Biochemist: The target is a Dabb family protein from Alphaproteobacteria: MRASLLAGTLALASCAMSVQAEPDTEPHLTHNVFFELKDKDETAVQSLVDACYEYLAPHEGIVYFSAGPRHTDYKREVNDLNFDVALTIVFEDTAAQDAYQVTEPHLQFIEEFNENWASVRVFDSLAPSGSD

The starting binder is a nanobody, numbered sequentially along its chain: QVQLQESGGGLVQPGGSLRLSCAASGFTDTDLTSSWVRQAPGEGREWVSVIESENGAIYYVDSVKGRFTIARDNVKNTLYLLMDSLKSDDTAVYYCAKVDMSAEGIIRIYWGQGTQVTVSS

This is the structural model for those sequences.
């Protein structure tokens, strides 16, 4: 006479819990760039940092963006001192990075600033999305 | 001595077609990110199309999508821009550019001298 609804409720709760556990996207691509400048004046350093935010930060598919000058107080033997500006971009996937490479703002940034670059080191790595 | 030399510009009627070529010589890597950039009198430069070295990703500025085609022939070391349905707004000097990234971390952009495209009735 009184059928229990508990079985139906338990089944829905179990499905909801299992759906919550899965990361749902492609691996993120971390794009690290270290610029060594020819002219290392504070103004030149700040101009490059500002350009990173102006030209590069507005791109589609960026999960995280940071650019800044080297922190000059850190001089441990393991600290690499051969850069003046570091740029870190985490893209949602490799397709977002590939699209970024060919955009007009990215190429304009290179064209405008490359003459003051003594060297540029680029490090690209993949991480599972949702990893902490 | 690396060199980029454009050719194929000229005077054409609206709705007409042109093929631009950019011959590259002296480059050790023939698969560089390559682009066409145009500049009309009194205006800034506009990146018309780009083809990326590694994956071959292609960009077109919105005003030329469906009308222009970028192509690369690595055997001839030549970059092309096939321009169809030309409009007066396409009148500009067209430059070829290549981005070279050395193993030592030096980045340089090489430019050609440009070729004039004029679209007028």
């Amino acid at each position: 006479m009184r059928a229990s609804l508990l079985a139906g409720t338990l089944a829905l709760a179990s499905c909801a819990m299992s759906v919550q556990a899965e990361p749902d996207t492609e691996p993120h691509l971390t794009h690290n760039v270290f610029f060594e400048l020819k002219d290392k004046d504070e103004t030149a350093v700040q101009s490059l940092v500002d350009a990173c935010y102006e030209y590069l930060a507005p791109h589609e598919g960026i999960v995280y963006f940071s650019a800044g000058p080297r922190h000059t107080d850190y001089k441990r033997e393991v600290n690499d001192l051969n850069f003046d500006v570091a740029l870190t971009i985490v893209f949602e996937d490799t397709a977002a990075q590939d699209a970024y490479q060919v955009t007009e703002p990215h190429l304009q940034f290179i064209e405008e600033f490359n003459e003051n670059w003594a060297s540029v080191r680029v490090f690209d790595s993949l991480a599972p999305s949702g990893s902490d | 001595q690396v060199q980029l030399q454009e050719s194929g510009g000229g005077l054409v009627q609206p709705g007409g077609s042109l093929r631009l070529s950019c011959a590259a010589s002296g480059f050790t890597d023939t698969d560089l990110t390559s682009s066409w950039v145009r500049q009309a009198p009194g205006e800034g430069r506009e990146w018309v199309s780009v083809i990326e070295s590694e994956n071959g990703a292609i960009y077109y500025v919105d005003s030329v999508k469906g009308r222009f085609t970028i192509a690369r022939d690595n055997v001839k070391n030549t970059l092309y821009l096939l321009m169809d349905s030309l409009k007066s707004d396409d009148t500009a000097v067209y430059y070829c550019a290549k981005v070279d990234m050395s193993a030592e971390g030096i980045i340089r952009i090489y430019w050609g001298q440009g070729t004039q495209v004029t679209v007028s009735s």

Structural biologist: All the structures and outcomes here are computed predictions, with no experimental check.

Biochemist: What happens with Val50Tyr, Glu52Gln and Ala57Gly in the binder's CDR2?

Structural biologist: That mutant is predicted to bind far worse than the start. Binder Val50 originally rests against target Val102 and Leu107, Glu52 meets target Gln101 and Val102, and Ala57 is peripheral. Tyrosine may be too bulky, but the mutant cannot be placed reliably, and no change is isolated.

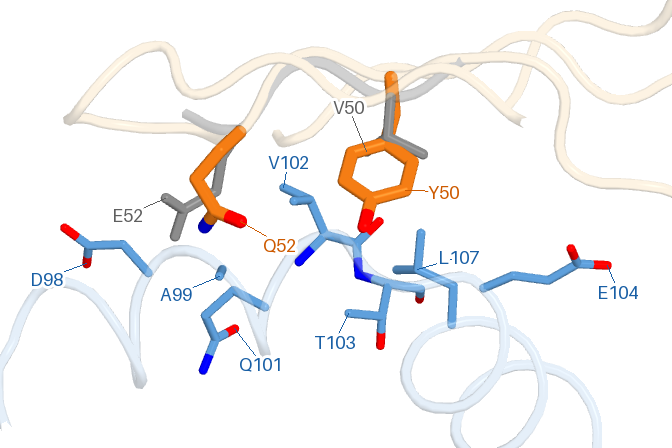
Val50Tyr and Glu52Gln are laid onto the earlier pose, with old side chains gray, new ones orange, and target residues, including Gln101, Val102 and Leu107, blue. These views use one predicted model apiece and draw its polar contacts as dashes; the text goes by what most predictions agree on, which may be fewer bonds.

Biochemist: And Ala57Arg and Tyr59Asp in CDR2, with Ile107Val in CDR3?

Structural biologist: Predicted binding is worse. In the start, binder Tyr59 lies against target Val102, and Ile107 against target Trp117 and Val120. The new arrangement is uncertain, though charges beside a valine or a shorter side chain at 107 could each weaken hydrophobic contact.

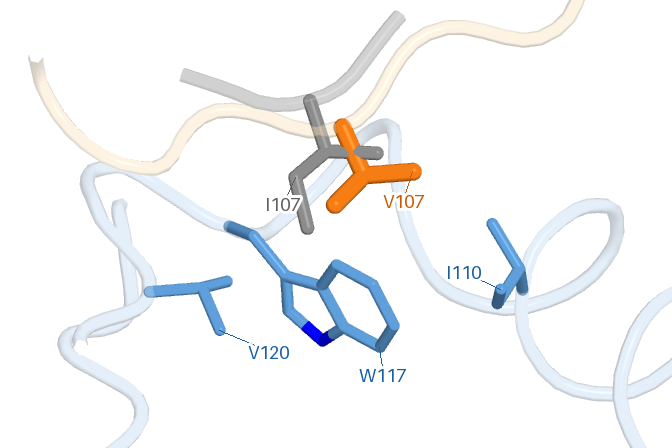
Ile107Val is shown with target Ile110, Trp117 and Val120.

Biochemist: What about Thr30Pro in CDR1?

Structural biologist: It is predicted to bind about the same, so the start remains the current lead. Neither residue makes lasting contact with the target.

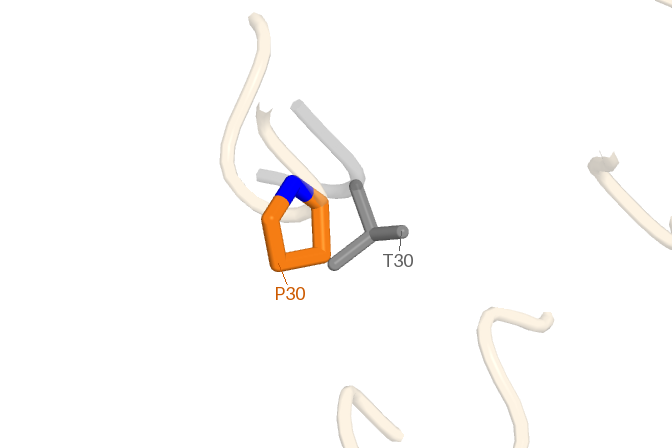
Thr30Pro is shown with no target residue near enough to draw.

Biochemist: How does Gly105Gln in CDR3 fare?

Structural biologist: This one is predicted to bind worse. Binder Gly105 forms a backbone-to-backbone hydrogen bond with target Val120, whereas the mutant has no dependable placement. That bond needs no side chain, so the contacts leave the loss unexplained.

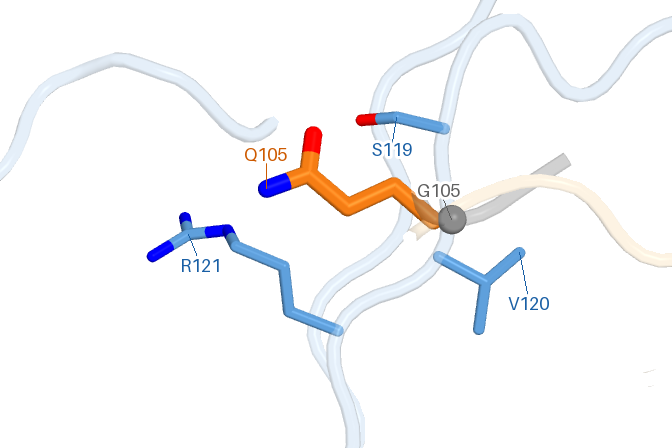
Gly105Gln appears beside target Ser119, Val120 and Arg121.

Biochemist: Suppose we combine Tyr59Lys and Ile107Trp?

Structural biologist: Expect far worse binding. Both replace residues lying on hydrophobic parts of the target: Val102 for the tyrosine, Trp117 and Val120 for the isoleucine. Lysine adds charge and tryptophan adds bulk, but with the new geometry unresolved, either could be responsible.

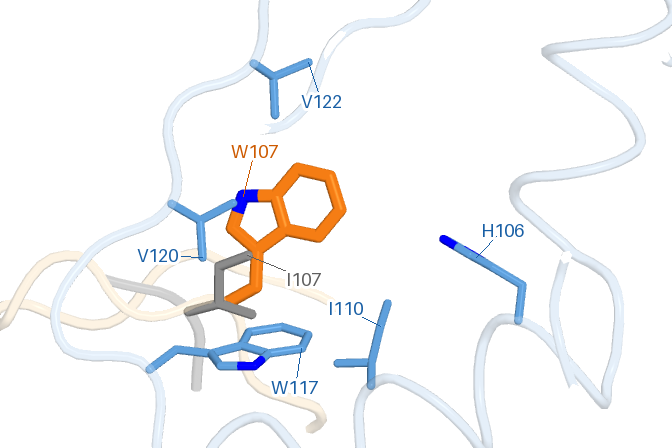
Ile107Trp is drawn among target residues including Ile110, Trp117 and Val120.

Biochemist: What about Glu52Asp and Ile58Leu in CDR2, plus Asp100Thr in CDR3?

Structural biologist: This mutant is predicted to bind far better and becomes the current lead. The shorter binder Asp52 only grazes target Gln101 and Val102, Leu58 now brushes that valine, and position 100 has no stable contact before or after. Binder Ile109 also loses its contact with target Ile110. Drawing a carboxylate back from the valine might help, but the contacts don't clearly explain the gain, and credit belongs to the trio.

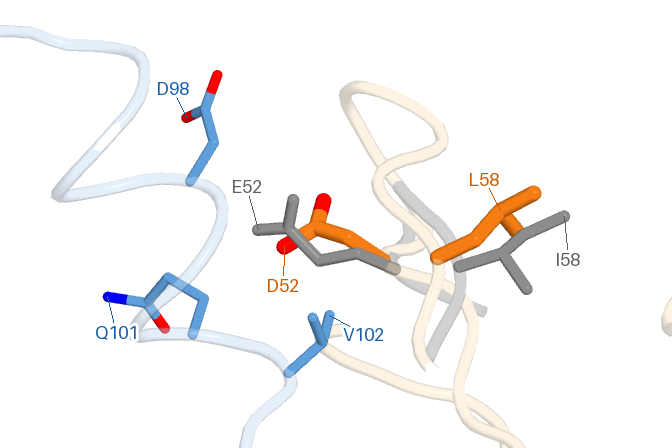
Glu52Asp and Ile58Leu are shown with target Asp98, Gln101 and Val102.

Biochemist: From that lead, what do Val50Leu and Gly105Ala do?

Structural biologist: Together they make predicted binding far worse. Binder Val50 has been sitting against target Val102 and Leu107, and Gly105 bonding to target Val120, but the mutant's contacts cannot be trusted. Leucine may crowd the valine's site, although alanine could also contribute.

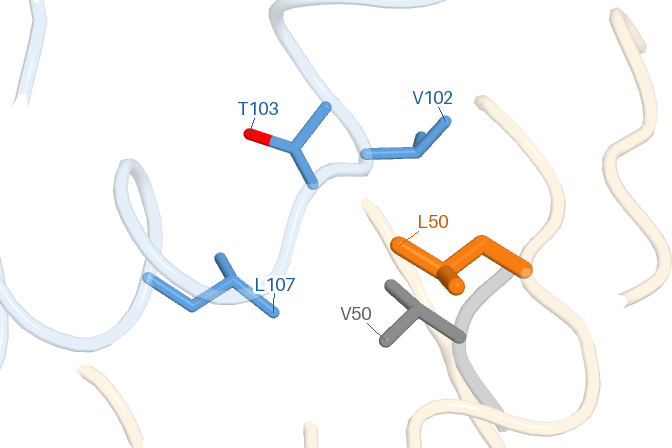
Val50Leu appears with target Val102, Thr103 and Leu107.

Biochemist: And Val50Trp alone?

Structural biologist: It is predicted to bind far worse, with no convincing fit to the target. Here the loss traces to binder position 50 alone. Along with the tyrosine and leucine mutants, it suggests limited room beside target Val102 and Leu107.

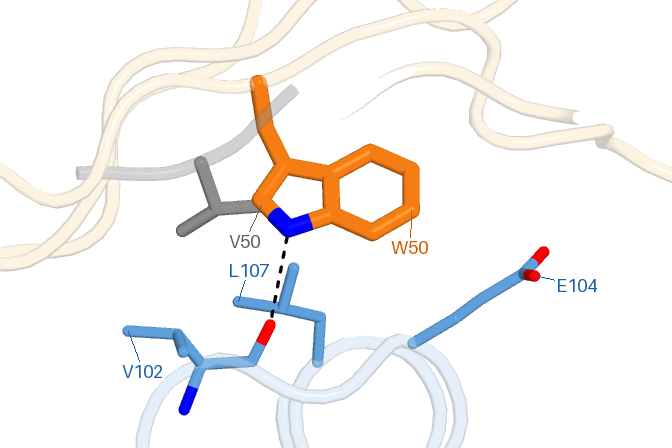
Val50Trp is drawn beside target Val102, Glu104 and Leu107.

Biochemist: What does Ile107Gln do?

Structural biologist: Far worse binding is predicted. The glutamine keeps contact with target Trp117 but loses Val120, and binder Arg108 comes near the similarly charged target Lys38. A polar amide is probably a poor substitute for branched hydrocarbon on this patch.

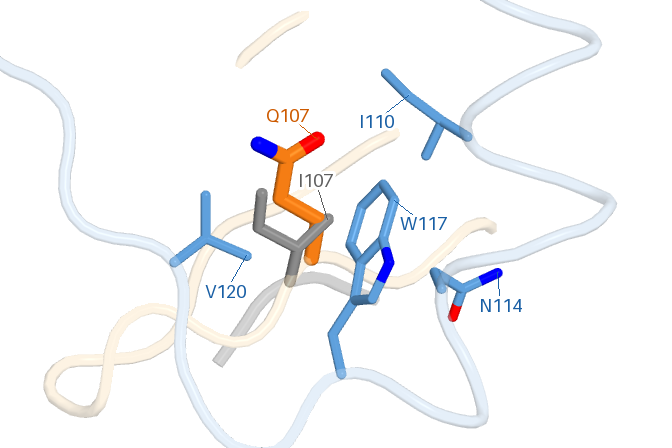
Ile107Gln is shown with target Ile110, Asn114, Trp117 and Val120.

Biochemist: How about Asn55Lys and Tyr59Phe in CDR2, with Ile109Gln in CDR3?

Structural biologist: That combination is predicted to bind far worse. Binder Lys55 still touches target Asp98, but the asparagine's hydrogen bond is gone, with no salt bridge replacing it. Phe59 and Gln109 retain contact with target Val102 and Glu111, respectively. The lost bond or the added polarity at 109 may matter.

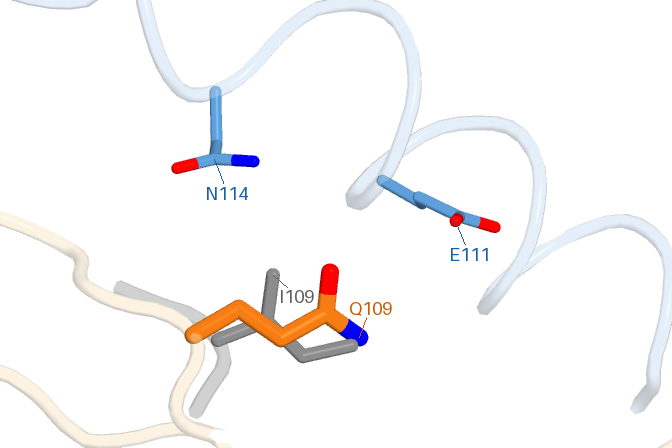
Ile109Gln appears beside target Glu111 and Asn114.

Biochemist: What happens with Gly105His?

Structural biologist: The mutant is predicted to bind better and takes over as the current lead. Histidine preserves the backbone hydrogen bond to target Val120, so glycine is not required. The contacts don't reveal why histidine helps here while glutamine hurts in the starting binder.

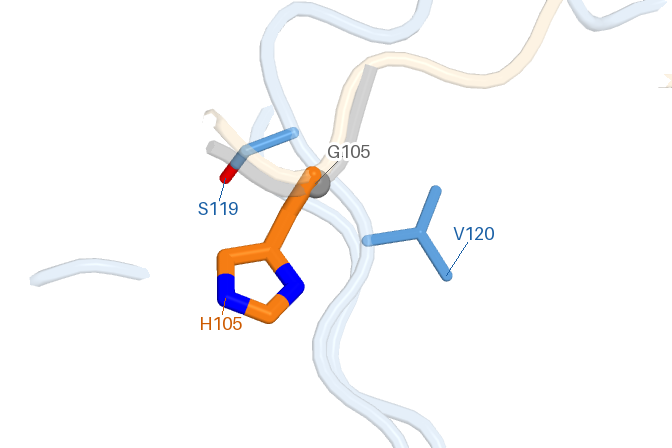
Gly105His is shown with target Ser119 and Val120.

Biochemist: And Leu58Phe with Arg108Asp in CDR3?

Structural biologist: Predicted binding is essentially unchanged, and neither is kept. Before and after, binder position 58 skims target Val102 and position 108 skims target Asn114. Such marginal contact may explain why even a charge reversal is tolerated.

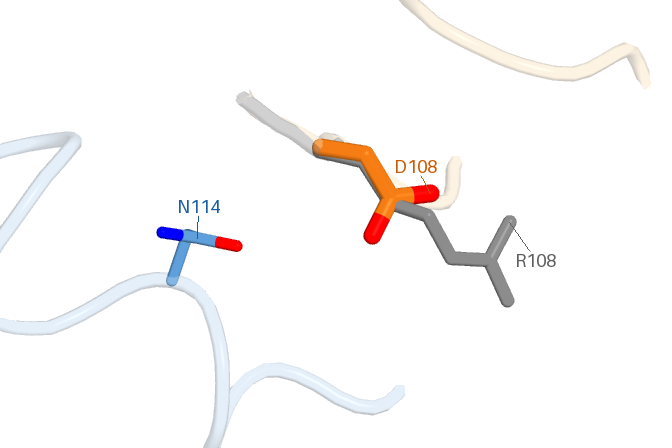
Arg108Asp is drawn beside target Asn114.

Biochemist: What about Ser35Trp in CDR1 with Ala57Asn?

Structural biologist: The pair is predicted to bind far worse. Binder Trp35 presses on target Leu107, which serine hardly reaches, but binder Trp47 and Val50 lose that leucine. Asn57 gives up alanine's contact with target Val102. Binder Asp52 settles against that valine but nears target Asp98, another negative charge. Although Trp47 gains a hydrogen bond to target Glu104, the new ring may be displacing more useful contacts.

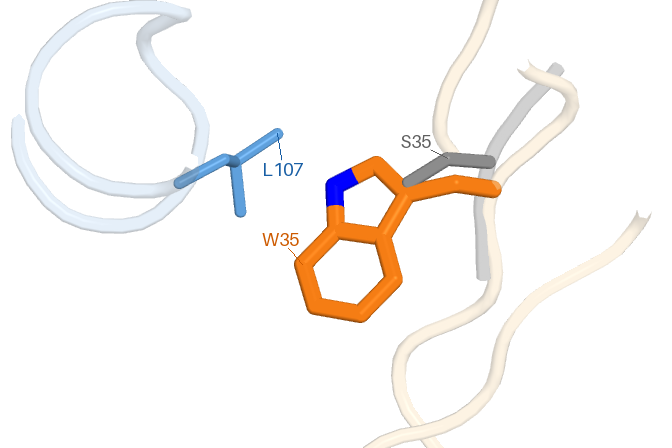
Ser35Trp appears with target Leu107.

Biochemist: How do Ser35Gly, Leu58Val and Ile109Pro compare with the current lead?

Structural biologist: They give worse predicted binding. Binder Gly35 loses the light touch on target Leu107, Val58 still grazes target Val102, and Pro109 meets target Asn114 instead of Glu111. Binder His105 gains a hydrogen bond to the target's Val120 backbone. Proline could be reshaping CDR3, but its effect is not isolated.

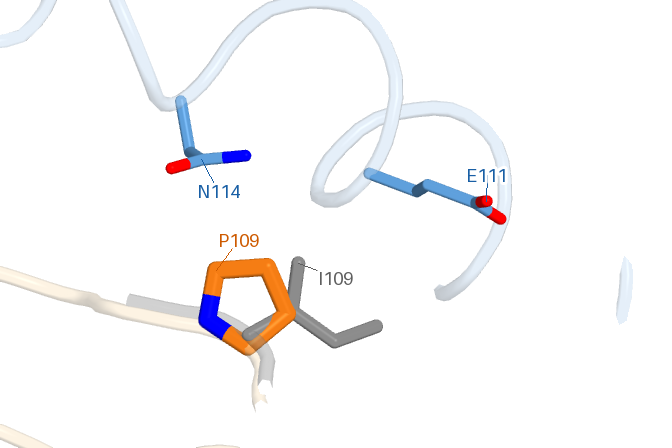
Ile109Pro is shown with target Glu111 and Asn114.

Biochemist: And Asp52Ser, Tyr59Phe and Ile109Arg?

Structural biologist: This mutant is predicted to bind far worse. Yet binder Arg109, where isoleucine simply lies against target Glu111, forms salt bridges with target Glu111 and Glu115, hydrogen-bonds to Asn114 and touches Ile110. Binder Trp111 gains a hydrogen bond to target Glu111 too. Phe59 stays on target Val102, while Ser52 loses a faint contact with target Gln101. The contacts don't account for the loss, though polar groups must shed water to pair up, so extra bonds need not pay off.

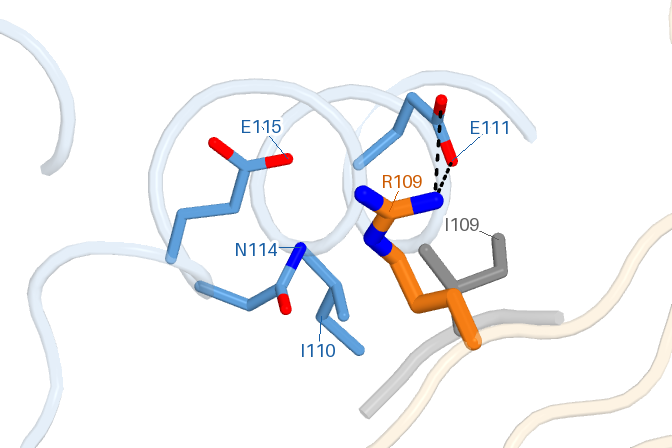
Ile109Arg is drawn among target Ile110, Glu111, Asn114 and Glu115.

Biochemist: What do Val99Ile and His105Met in CDR3 do?

Structural biologist: Binding is predicted to stay about level, so the current lead stands. Binder position 99 keeps its hydrophobic contact with target Ile110, and methionine maintains the backbone bond to target Val120.

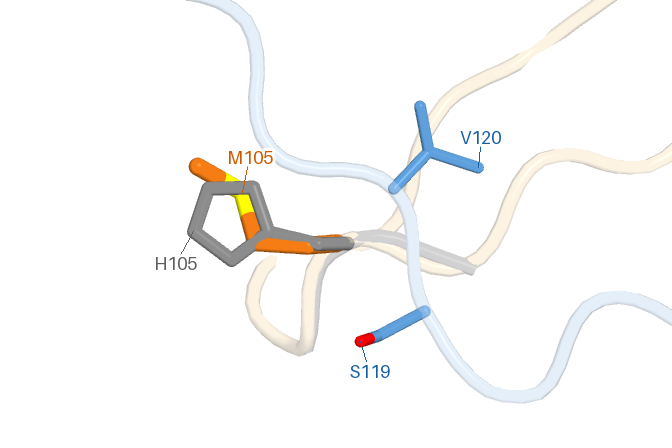
His105Met appears beside target Ser119 and Val120.

Biochemist: How about Asp31Ile in CDR1 with Asn55Ser?

Structural biologist: That mutant is predicted to bind better, making it the current lead. Binder position 31 has no persistent target contact either way. Ser55 rests against target Asp98 without asparagine's hydrogen bond, so that bond appears dispensable, and binder Trp47 gains a backbone hydrogen bond to target Glu104. A smaller residue at 55 may let the surfaces settle together, but neither change can claim the gain alone.

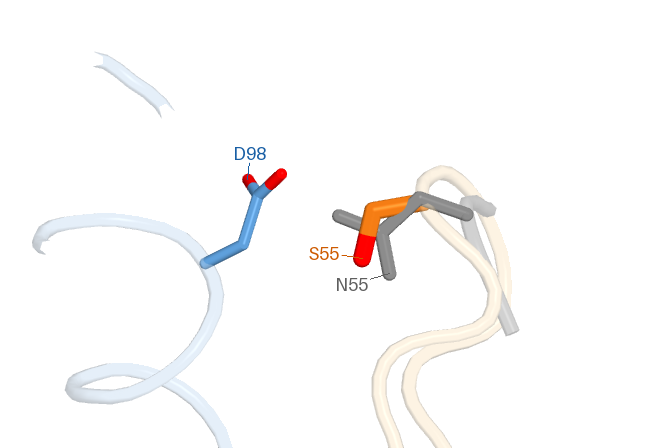
Asn55Ser is shown with target Asp98.

Biochemist: Which design is best overall?

Structural biologist: This lead, which is predicted to bind far better than the start. It carries Asp31Ile, Glu52Asp, Asn55Ser, Ile58Leu, Asp100Thr and Gly105His: QVQLQESGGGLVQPGGSLRLSCAASGFTDTILTSSWVRQAPGEGREWVSVIDSESGALYYVDSVKGRFTIARDNVKNTLYLLMDSLKSDDTAVYYCAKVTMSAEHIIRIYWGQGTQVTVSS

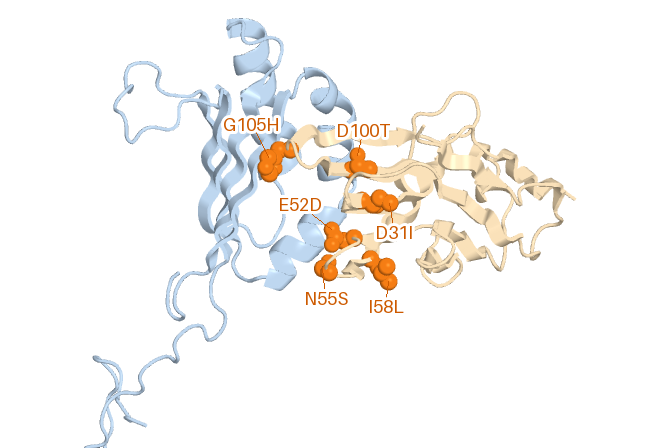
The whole final complex shows the target in pale blue and the binder in pale orange, with side chains that differ from the start as orange spheres.

Biochemist: So what does this target want from a binder?

Structural biologist: The predictions favor closely fitted hydrophobic contacts. On the target's helical surface, binder Val50 covers Val102 and Leu107, binder Ala57 and Tyr59 also meet that valine, and binder Val99 meets target Ile110. From the framework, Trp47 lies across target Glu104, Leu107 and Gln108, while Arg45 forms a salt bridge with target Glu111, which binder Ile109 and Trp111 also touch. In CDR3, Ile107 covers target Trp117 and Val120, and position 105 bonds to the Val120 backbone, with histidine favored and methionine apparently tolerated. The shorter Asp52 and Ser55 are favored within their combinations.

The clearest things to avoid in the binder are bulk at 50 and glutamine at 107 or 105. Mutants with several changes also argue, less directly, against resizing Ile107, tryptophan at 35, larger polar residues at 57, charge at 59 and replacing Ile109, even for extra salt bridges.